Researcher: How does a small helical binder cover a greasy patch of helix and strand while also accommodating the charged side chains around its rim? That is the problem at this site on an IclR family transcriptional regulator from Paraburkholderia.

The target is: MDLSRPTLYRLLNTLEQNGFLASSGEPQRFRLGSSVAQLAHAWMANNTIAQLAQPMLRELWEATSETVALFVPEGTYRICVAELESPQPLSFRRGVGSREKLVLGASGRTILSQMPLSEDDLRRYLTDPDQDVAALAADLDAVRARGFGTSHHELIAGAVTVVAPFFNGANQVAGSVCIFGPKRARNR

The starting minibinder is: MPDFSRLKRLVRRYGGGRQAYSLVKVYYAYSYLRDNPDDEDDEEEVTREFRKKWRKLKRELKRERRRR

Predicted structure:
């Protein structure tokens, strides 16, 4: 961004006057203002996929007592649009609004597995230009065949993450649903 | 092992289609892998066992519908 200093400060002041930024201290430091929370609430309230999924997420959450989350694709990212946090003392969460490249986690790769993507199409999703596209394609084929993805060690050692595709009313992939929590010890 | 009866409500509400199948599968796979950490690389076995239990669940819900 190539703006003059006076223009930049006018923009910052306007954002602050409308509650999108708050500032304090000397030197002046900016943080997000309360209008951001109002926009986030409206965004969540108007999210059609999250609204469709809410009763289903609750059923899974009640059945498992684990954290359940819904992710949707946006460009090359997946966005968490709903999350029911585990009521248990040890709980896991991703955070509503959080973003991650689709290729980096089971949540995004499960979505990709349901999309008709060639190896050339997959290149736009890569985070590393030297990444093995053929290996990614094979992984996605395996996820599509199983109908779920897993991530035993991508987040926290000793955690289980399982992800399945979520479909819209036209039976097209619209996102993924994730359940994650701690592994149990396998002793008698 | 997972108790599919807890998800019968989900299937009654949304049918036995692709969406319900996916949601019940994620529940089953999570419960299995949580309880069987030494089997974490046996995802094909999880899928096979799930298909058997899914057919059983659908039959049971069909019988319940006929009784009502």
């Amino acid at each position: 961004m190539d703006l003059s200093r006076p223009t930049l400060y006018r923009l910052l002041n306007t954002l602050e006057q409308n509650g999108f930024l708050a500032s304090s201290g000397e030197p002046q430091r900016f943080r997000l203002g309360s209008s951001v929370a109002q926009l986030a609430h409206a965004w969540m309230a108007n999210n059609t996929i999250a609204q469709l999924a809410q009763p289903m997420l609750r059923e899974l959450w009640e059945a498992t007592s684990e954290t359940v989350a819904l992710f949707v694709p946006e460009g090359t990212y997946r966005i968490c649009v709903a999350e029911l946090e585990s009521p248990q003392p040890l709980s896991f969460r991703r955070g509503v609004g959080s973003r991650e490249k689709l290729v980096l986690g089971a949540s995004g790769r499960t979505i990709l597995s349901q999309m008709p993507l060639s190896e050339d199409d997959l290149r736009r999703y890569l985070t590393d230009p030297d990444q093995d596209v053929a290996a990614l394609a094979a992984d996605l084929d395996a996820v599509r065949a199983r109908g779920f993805g897993t991530s035993h060690h991508e987040l926290i050692a000793g955690a289980v993450t399982v992800v399945a595709p979520f479909f819209n009313g036209a039976n097209q992939v619209a996102g993924s649903v994730c359940i994650f929590g701690p592994k149990r010890a396998r002793n008698r | 092992m997972p108790d599919f009866s807890r998800l019968k409500r989900l299937v009654r509400r949304y049918g036995g289609g692709r969406q319900a199948y996916s949601l019940v599968k994620v529940y089953y796979a999570y419960s299995y892998l949580r309880d069987n950490p030494d089997d974490e690389d046996d995802e094909e076995e999880v899928t096979r066992e799930f298909r058997k239990k899914w057919r059983k669940l659908k039959r049971e819900l069909k019988r319940e519908r006929r009784r009502r």

Modeller: Every structure here is computed, and each effect on binding comes from a calculated interface score rather than an experiment. The binder's helix 2 lies across the patch, flanked by helices 1 and 3. Each mutant is compared with the incumbent, the best design so far. Among the residues we discuss, those numbered 55 and above are the target's, and the rest are the binder's.

Researcher: What does E40K do, in the loop before helix 3?

Modeller: The ranking barely moves, so the starting design stays. E40 touches the target's H152 and forms a salt bridge with K183, whereas lysine finds no lasting partner. That ion pair appears dispensable, perhaps because water competes for it.

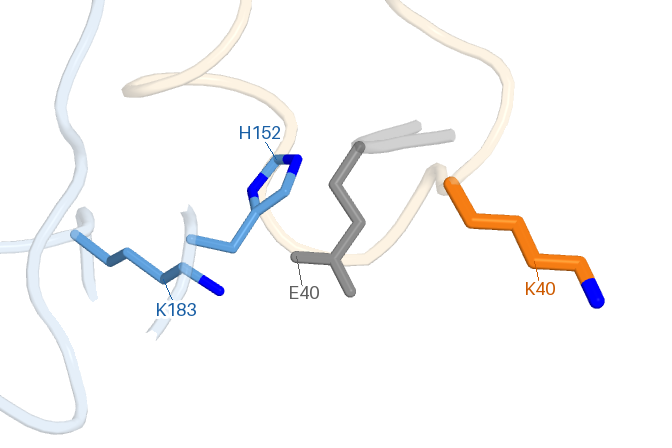
E40K near the target's H152 and K183, with the old side chain gray, the new one orange and target residues blue. The close-ups each come from a single predicted structure, whose polar contacts are dashed; the text follows the consensus of the predictions, so the two can differ.

Researcher: And Y27M in helix 2, with N36E in the loop?

Modeller: This mutant ranks worse and is dropped. Y27 rests on the target's A63 and T64, while methionine shifts to L60, and the binder's S22 loses its hydrogen bond to the P165 backbone. E36 gains a backbone hydrogen bond with K183. A broad ring may cover those small residues better, though the mutations aren't separated.

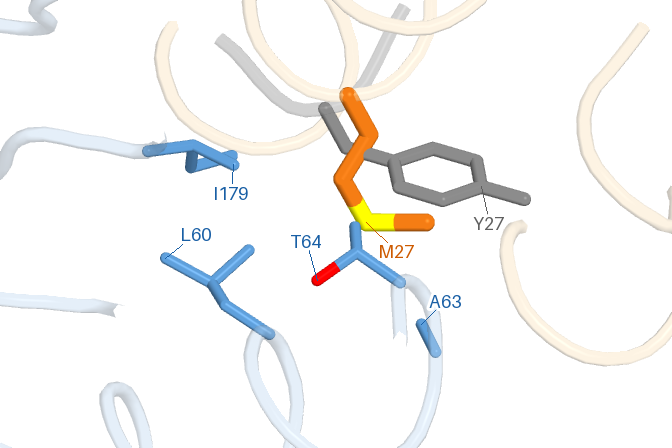
Y27M with the target's L60, A63, T64 and I179.

Researcher: What about Y14F in helix 1?

Modeller: Predicted affinity increases, making this the incumbent. Tyrosine touches only the target's M56, but phenylalanine also reaches E59 and L60. Without a hydroxyl that needs water or a partner, the ring can probably settle further into this largely nonpolar surface.

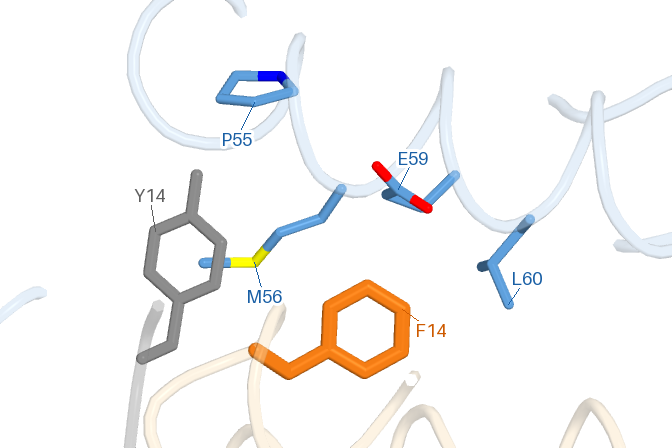
Y14F with the target's P55, M56, E59 and L60.

Researcher: How do E43T and V46T fare in helix 3?

Modeller: They score below the incumbent and are discarded. E43 lies against the target's R146, F148 and T150, hydrogen bonding to T150, and threonine retains only R146. T46 loses valine's contact with F148. Both mutations uncover that aromatic ring, a plausible cause.

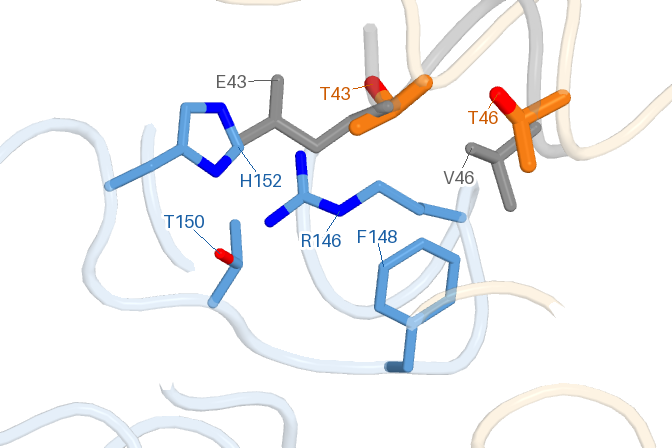
E43T and V46T with the target's R146, F148, T150 and H152.

Researcher: What happens with R6A, Y30F and E43Y?

Modeller: The result is about level, so none is kept. A6 gives up a marginal contact with the target's A63. F30 loses tyrosine's hydrogen bond to E66 but adds T64 and F180 to its packing, and Y43 preserves glutamate's contacts. Each may be tolerated, or gains and losses may cancel.

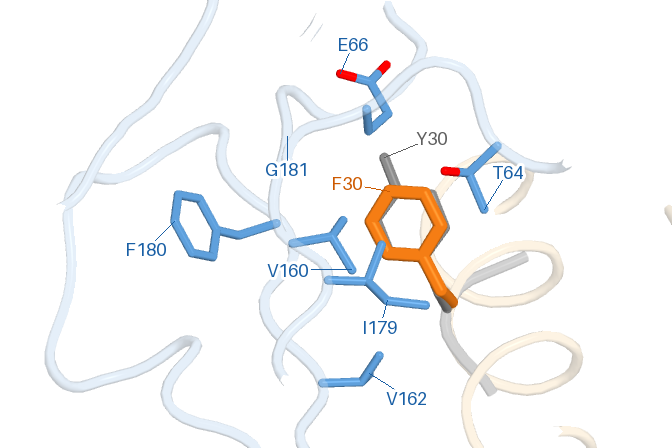
Y30F with the target's T64, E66, V160, V162, I179, F180 and G181.

Researcher: And R13Y with D38E?

Modeller: The pair is predicted to weaken binding, and the incumbent stands. Y13 lies on the target's P55 and E59 but cannot reproduce arginine's salt bridge to E59. E38 only grazes R186, which aspartate pairs with. Either lost charge interaction could matter.

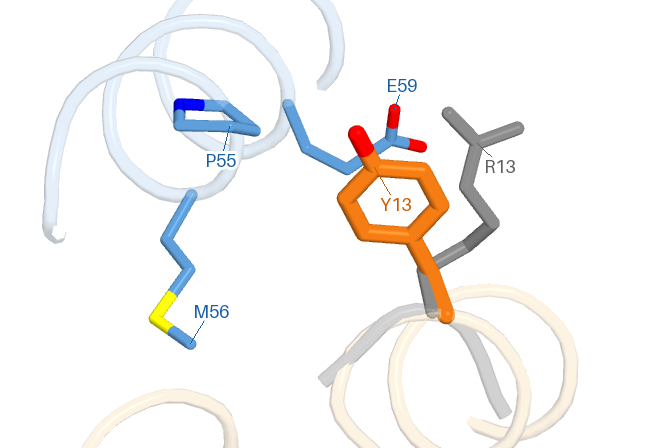
R13Y with the target's P55, M56 and E59.

Researcher: What about R13Y combined with A29W and Y30V?

Modeller: It ranks far lower and is rejected. No reliable bound arrangement emerges, so there are no new contacts to read. In the incumbent, A29 sits against the target's F148 and Y30 covers V160, V162 and I179. Tryptophan might crowd the former spot and valine underfill the latter, but that is conjecture.

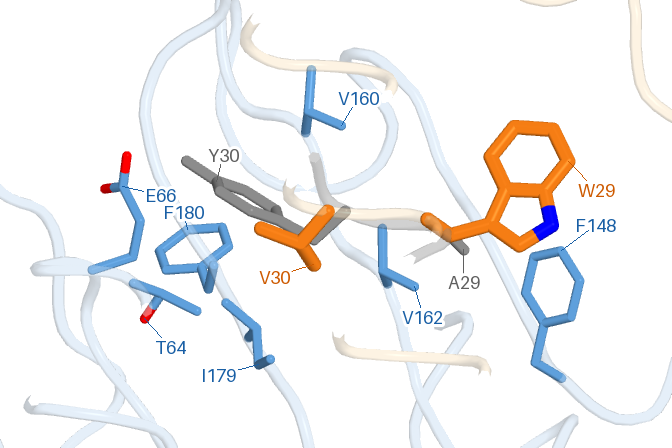
Y30V and A29W with the target's T64, E66, F148, V160, V162, I179 and F180.

Researcher: How does the set L10A, R13Q and L23V do?

Modeller: Predicted affinity decreases sharply, so it is set aside. A10 loses a slight contact with the target's E59, and Q13 loses the salt bridge there. V23 keeps M56 and picks up L60, but no longer reaches F166 or V177. The binder's F14 also withdraws from E59 and L60. Shortening all three side chains seems to loosen the fit.

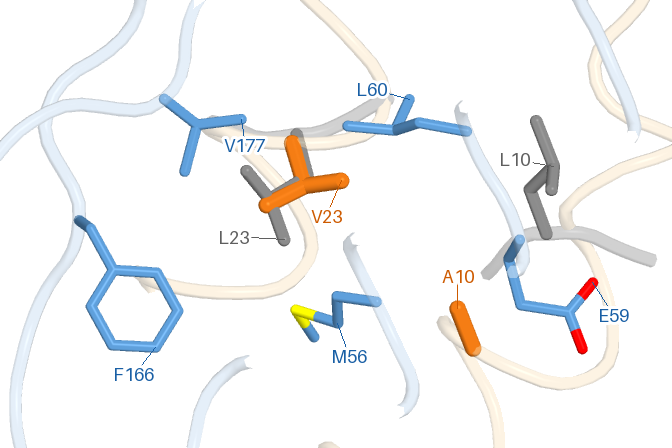
L23V and L10A with the target's M56, E59, L60, F166 and V177.

Researcher: What does D35E do at the end of helix 2?

Modeller: It scores about the same and isn't adopted. Aspartate forms a salt bridge with the target's R184, which the longer glutamate merely brushes. This peripheral pair seems to contribute little.

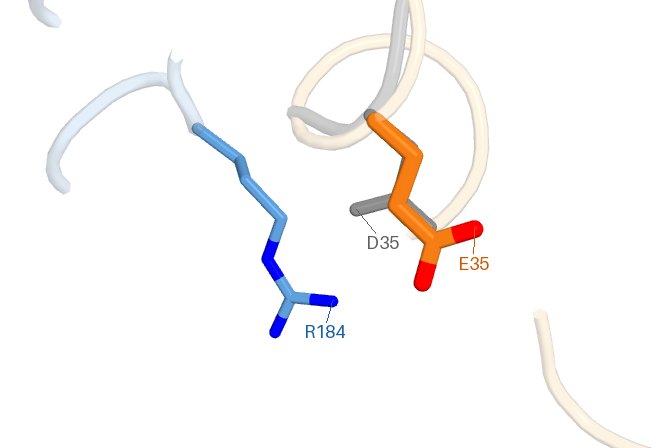
D35E with the target's R184.

Researcher: And K25L, Y30F and D38E together?

Modeller: This mutant ranks higher and becomes the incumbent. K25 hydrogen bonds to the target's R146 backbone and touches F148, while leucine gives up that bond and nestles against G147 and F148. F30 again trades its E66 hydrogen bond for wider packing, and E38 loses the R186 salt bridge. The binder's V26 adds L60 and I179. Better nonpolar coverage is a reasonable explanation, but no mutation is isolated.

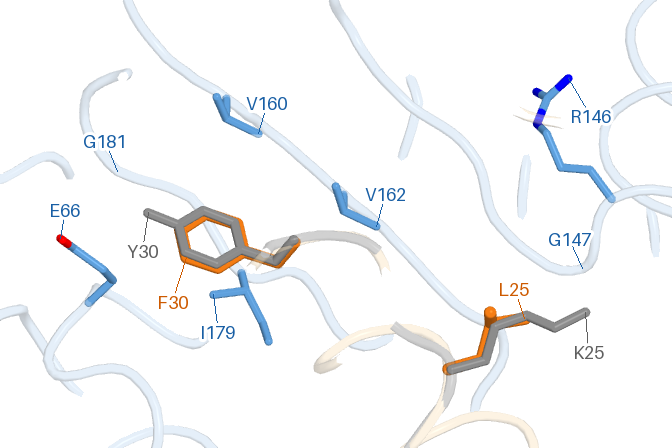
Y30F and K25L with the target's E66, R146, G147, V160, V162, I179 and G181.

Researcher: What about T47A in helix 3?

Modeller: Predicted affinity is essentially unchanged, and threonine stays. Alanine still touches the target's R146 but loses the hydrogen bond to its backbone, and the binder's R51 loses one to the A145 backbone. Neither bond looks essential.

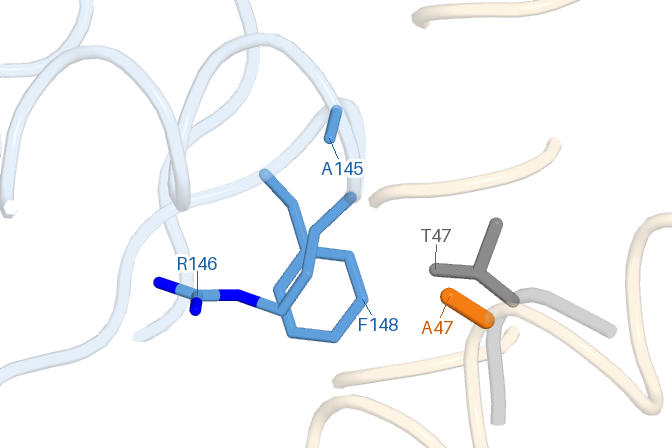
T47A with the target's A145, R146 and F148.

Researcher: How do Q19N and E43F compare?

Modeller: They rank worse and are left behind. N19 keeps glutamine's contacts with the target's M56, F166 and F167, including the backbone hydrogen bond. F43 keeps the packing but loses the T150 hydrogen bond and R146 salt bridge, and the binder's E44 also parts from R146. Those losses might contribute, though a subtler cost from the shorter N19 is possible.

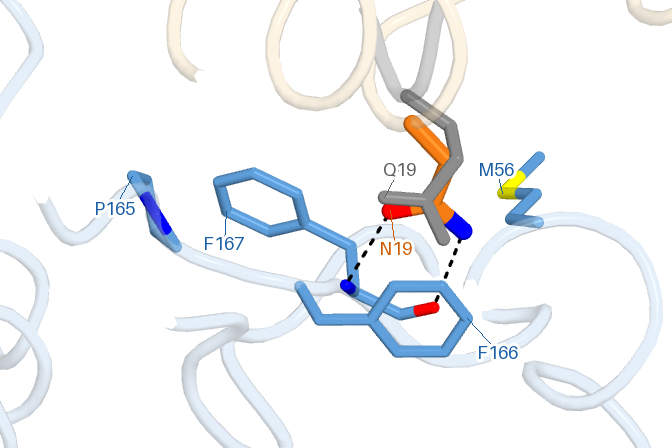
Q19N with the target's M56, P165, F166 and F167.

Researcher: What comes of V26W, P37V and T47I?

Modeller: The mutant scores far below the incumbent and is discarded. W26 keeps valine's partners, adds the target's V177 and C178, and hydrogen bonds to the V162 backbone. However, V37 hardly reaches K183, I47 loses the R146 backbone bond, and the binder's E43 detaches from R146. The bulky indole may wedge the surfaces apart, although the other mutations could share the blame.

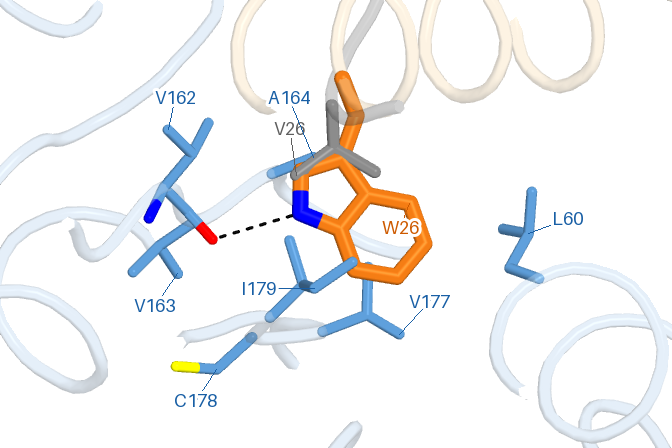
V26W with the target's L60, V162, V163, A164, V177, C178 and I179.

Researcher: And L25Y with V46T?

Modeller: Predicted affinity decreases, so neither is retained. Y25 keeps leucine's packing on the target's G147 and F148 and adds a hydrogen bond to the R146 backbone. T46 again loses F148, while the binder's R18 and S22 lose hydrogen bonds to the target backbone. Both mutants containing V46T rank lower, which casts suspicion on it without isolating it.

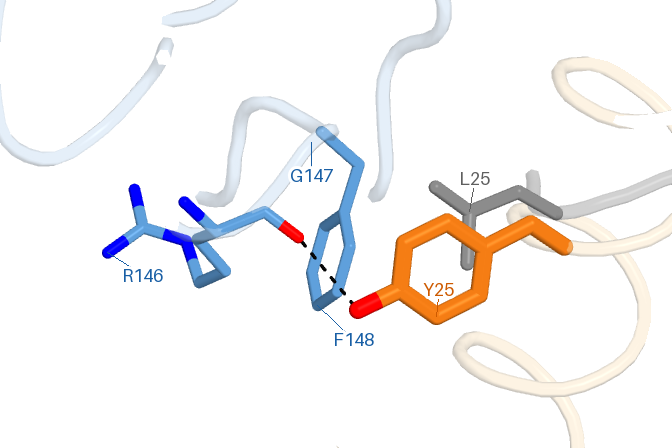
L25Y with the target's R146, G147 and F148.

Researcher: What do R6V and L10I do in helix 1?

Modeller: They are predicted to strengthen binding, and both enter the incumbent. R6 and L10 only skim the target's A63 and E59, respectively, whereas V6 and I10 sit firmly against them. The binder's F14 shifts from L60 toward P55. Compact branched side chains may seat this helix more snugly, with the credit belonging to the pair.

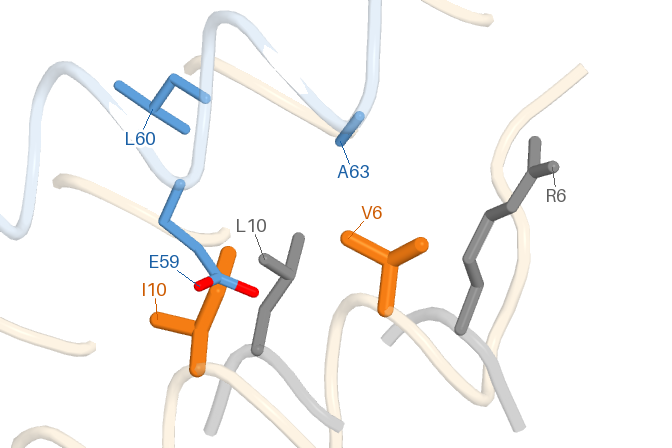
L10I and R6V with the target's E59, L60 and A63.

Researcher: What about P2A with E43P?

Modeller: The mutant ranks about even, leaving the incumbent in place. Position 2 has no lasting target contact either way. P43 still lies on the target's R146 and F148 but loses glutamate's hydrogen bonds to T150 and H152. Those bonds seem optional, which weakens them as an explanation for the E43F mutant.

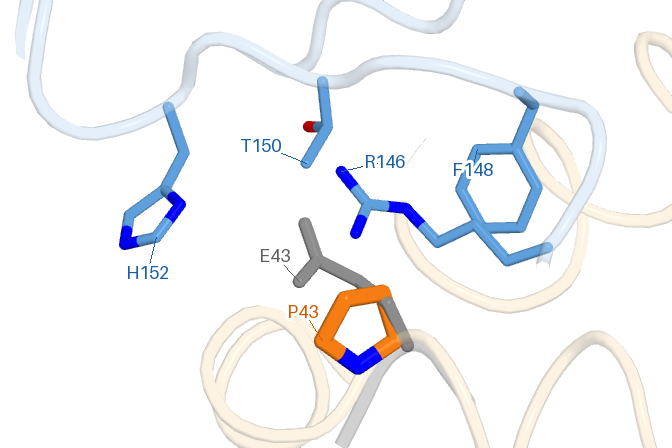
E43P with the target's R146, F148, T150 and H152.

Researcher: Which design comes out best overall?

Modeller: The one carrying R6V, L10I, Y14F, K25L, Y30F and D38E. It ranks far above the start, with a confidently predicted interface.

Its sequence is: MPDFSVLKRIVRRFGGGRQAYSLVLVYYAFSYLRDNPEDEDDEEEVTREFRKKWRKLKRELKRERRRR

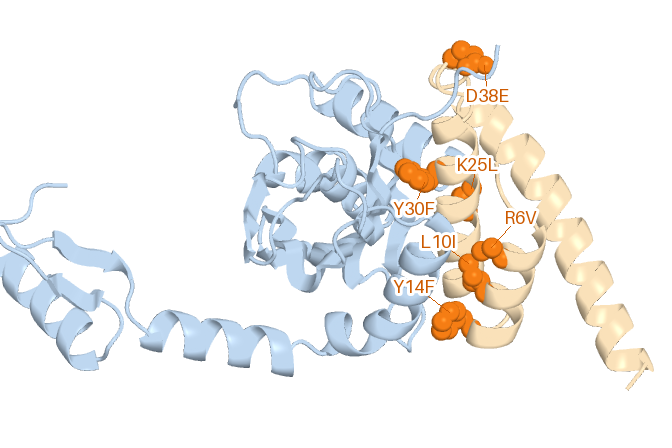
The final complex, with the target pale blue, the binder pale orange and side chains that differ from the start as orange spheres.

Researcher: So what does this target want from a binder?

Modeller: The predictions favor closely fitted nonpolar side chains. On helix 1, that means F14 against the target's M56, the only gain traced to a single mutation, with V6 and I10 on A63 and E59. On helix 2, they favor a compact V26 and an aromatic residue at 30 over the strands around V162 and I179, with L23 on M56 and Y27 on A63 and T64. The binder's L25, A29 and V46 cover the target's F148.

Among polar contacts, the best design retains the binder's R13 paired with E59, and R18, Q19 and S22 hydrogen bonded to the target backbone. The salt bridges from positions 35 and 40 appear expendable, and position 43 accepts varied side chains. Judging from combined mutations, the predictions discourage tryptophan at 26 or 29, smaller residues at 23 or 30, threonine at 46, and removing the positive charge at 13.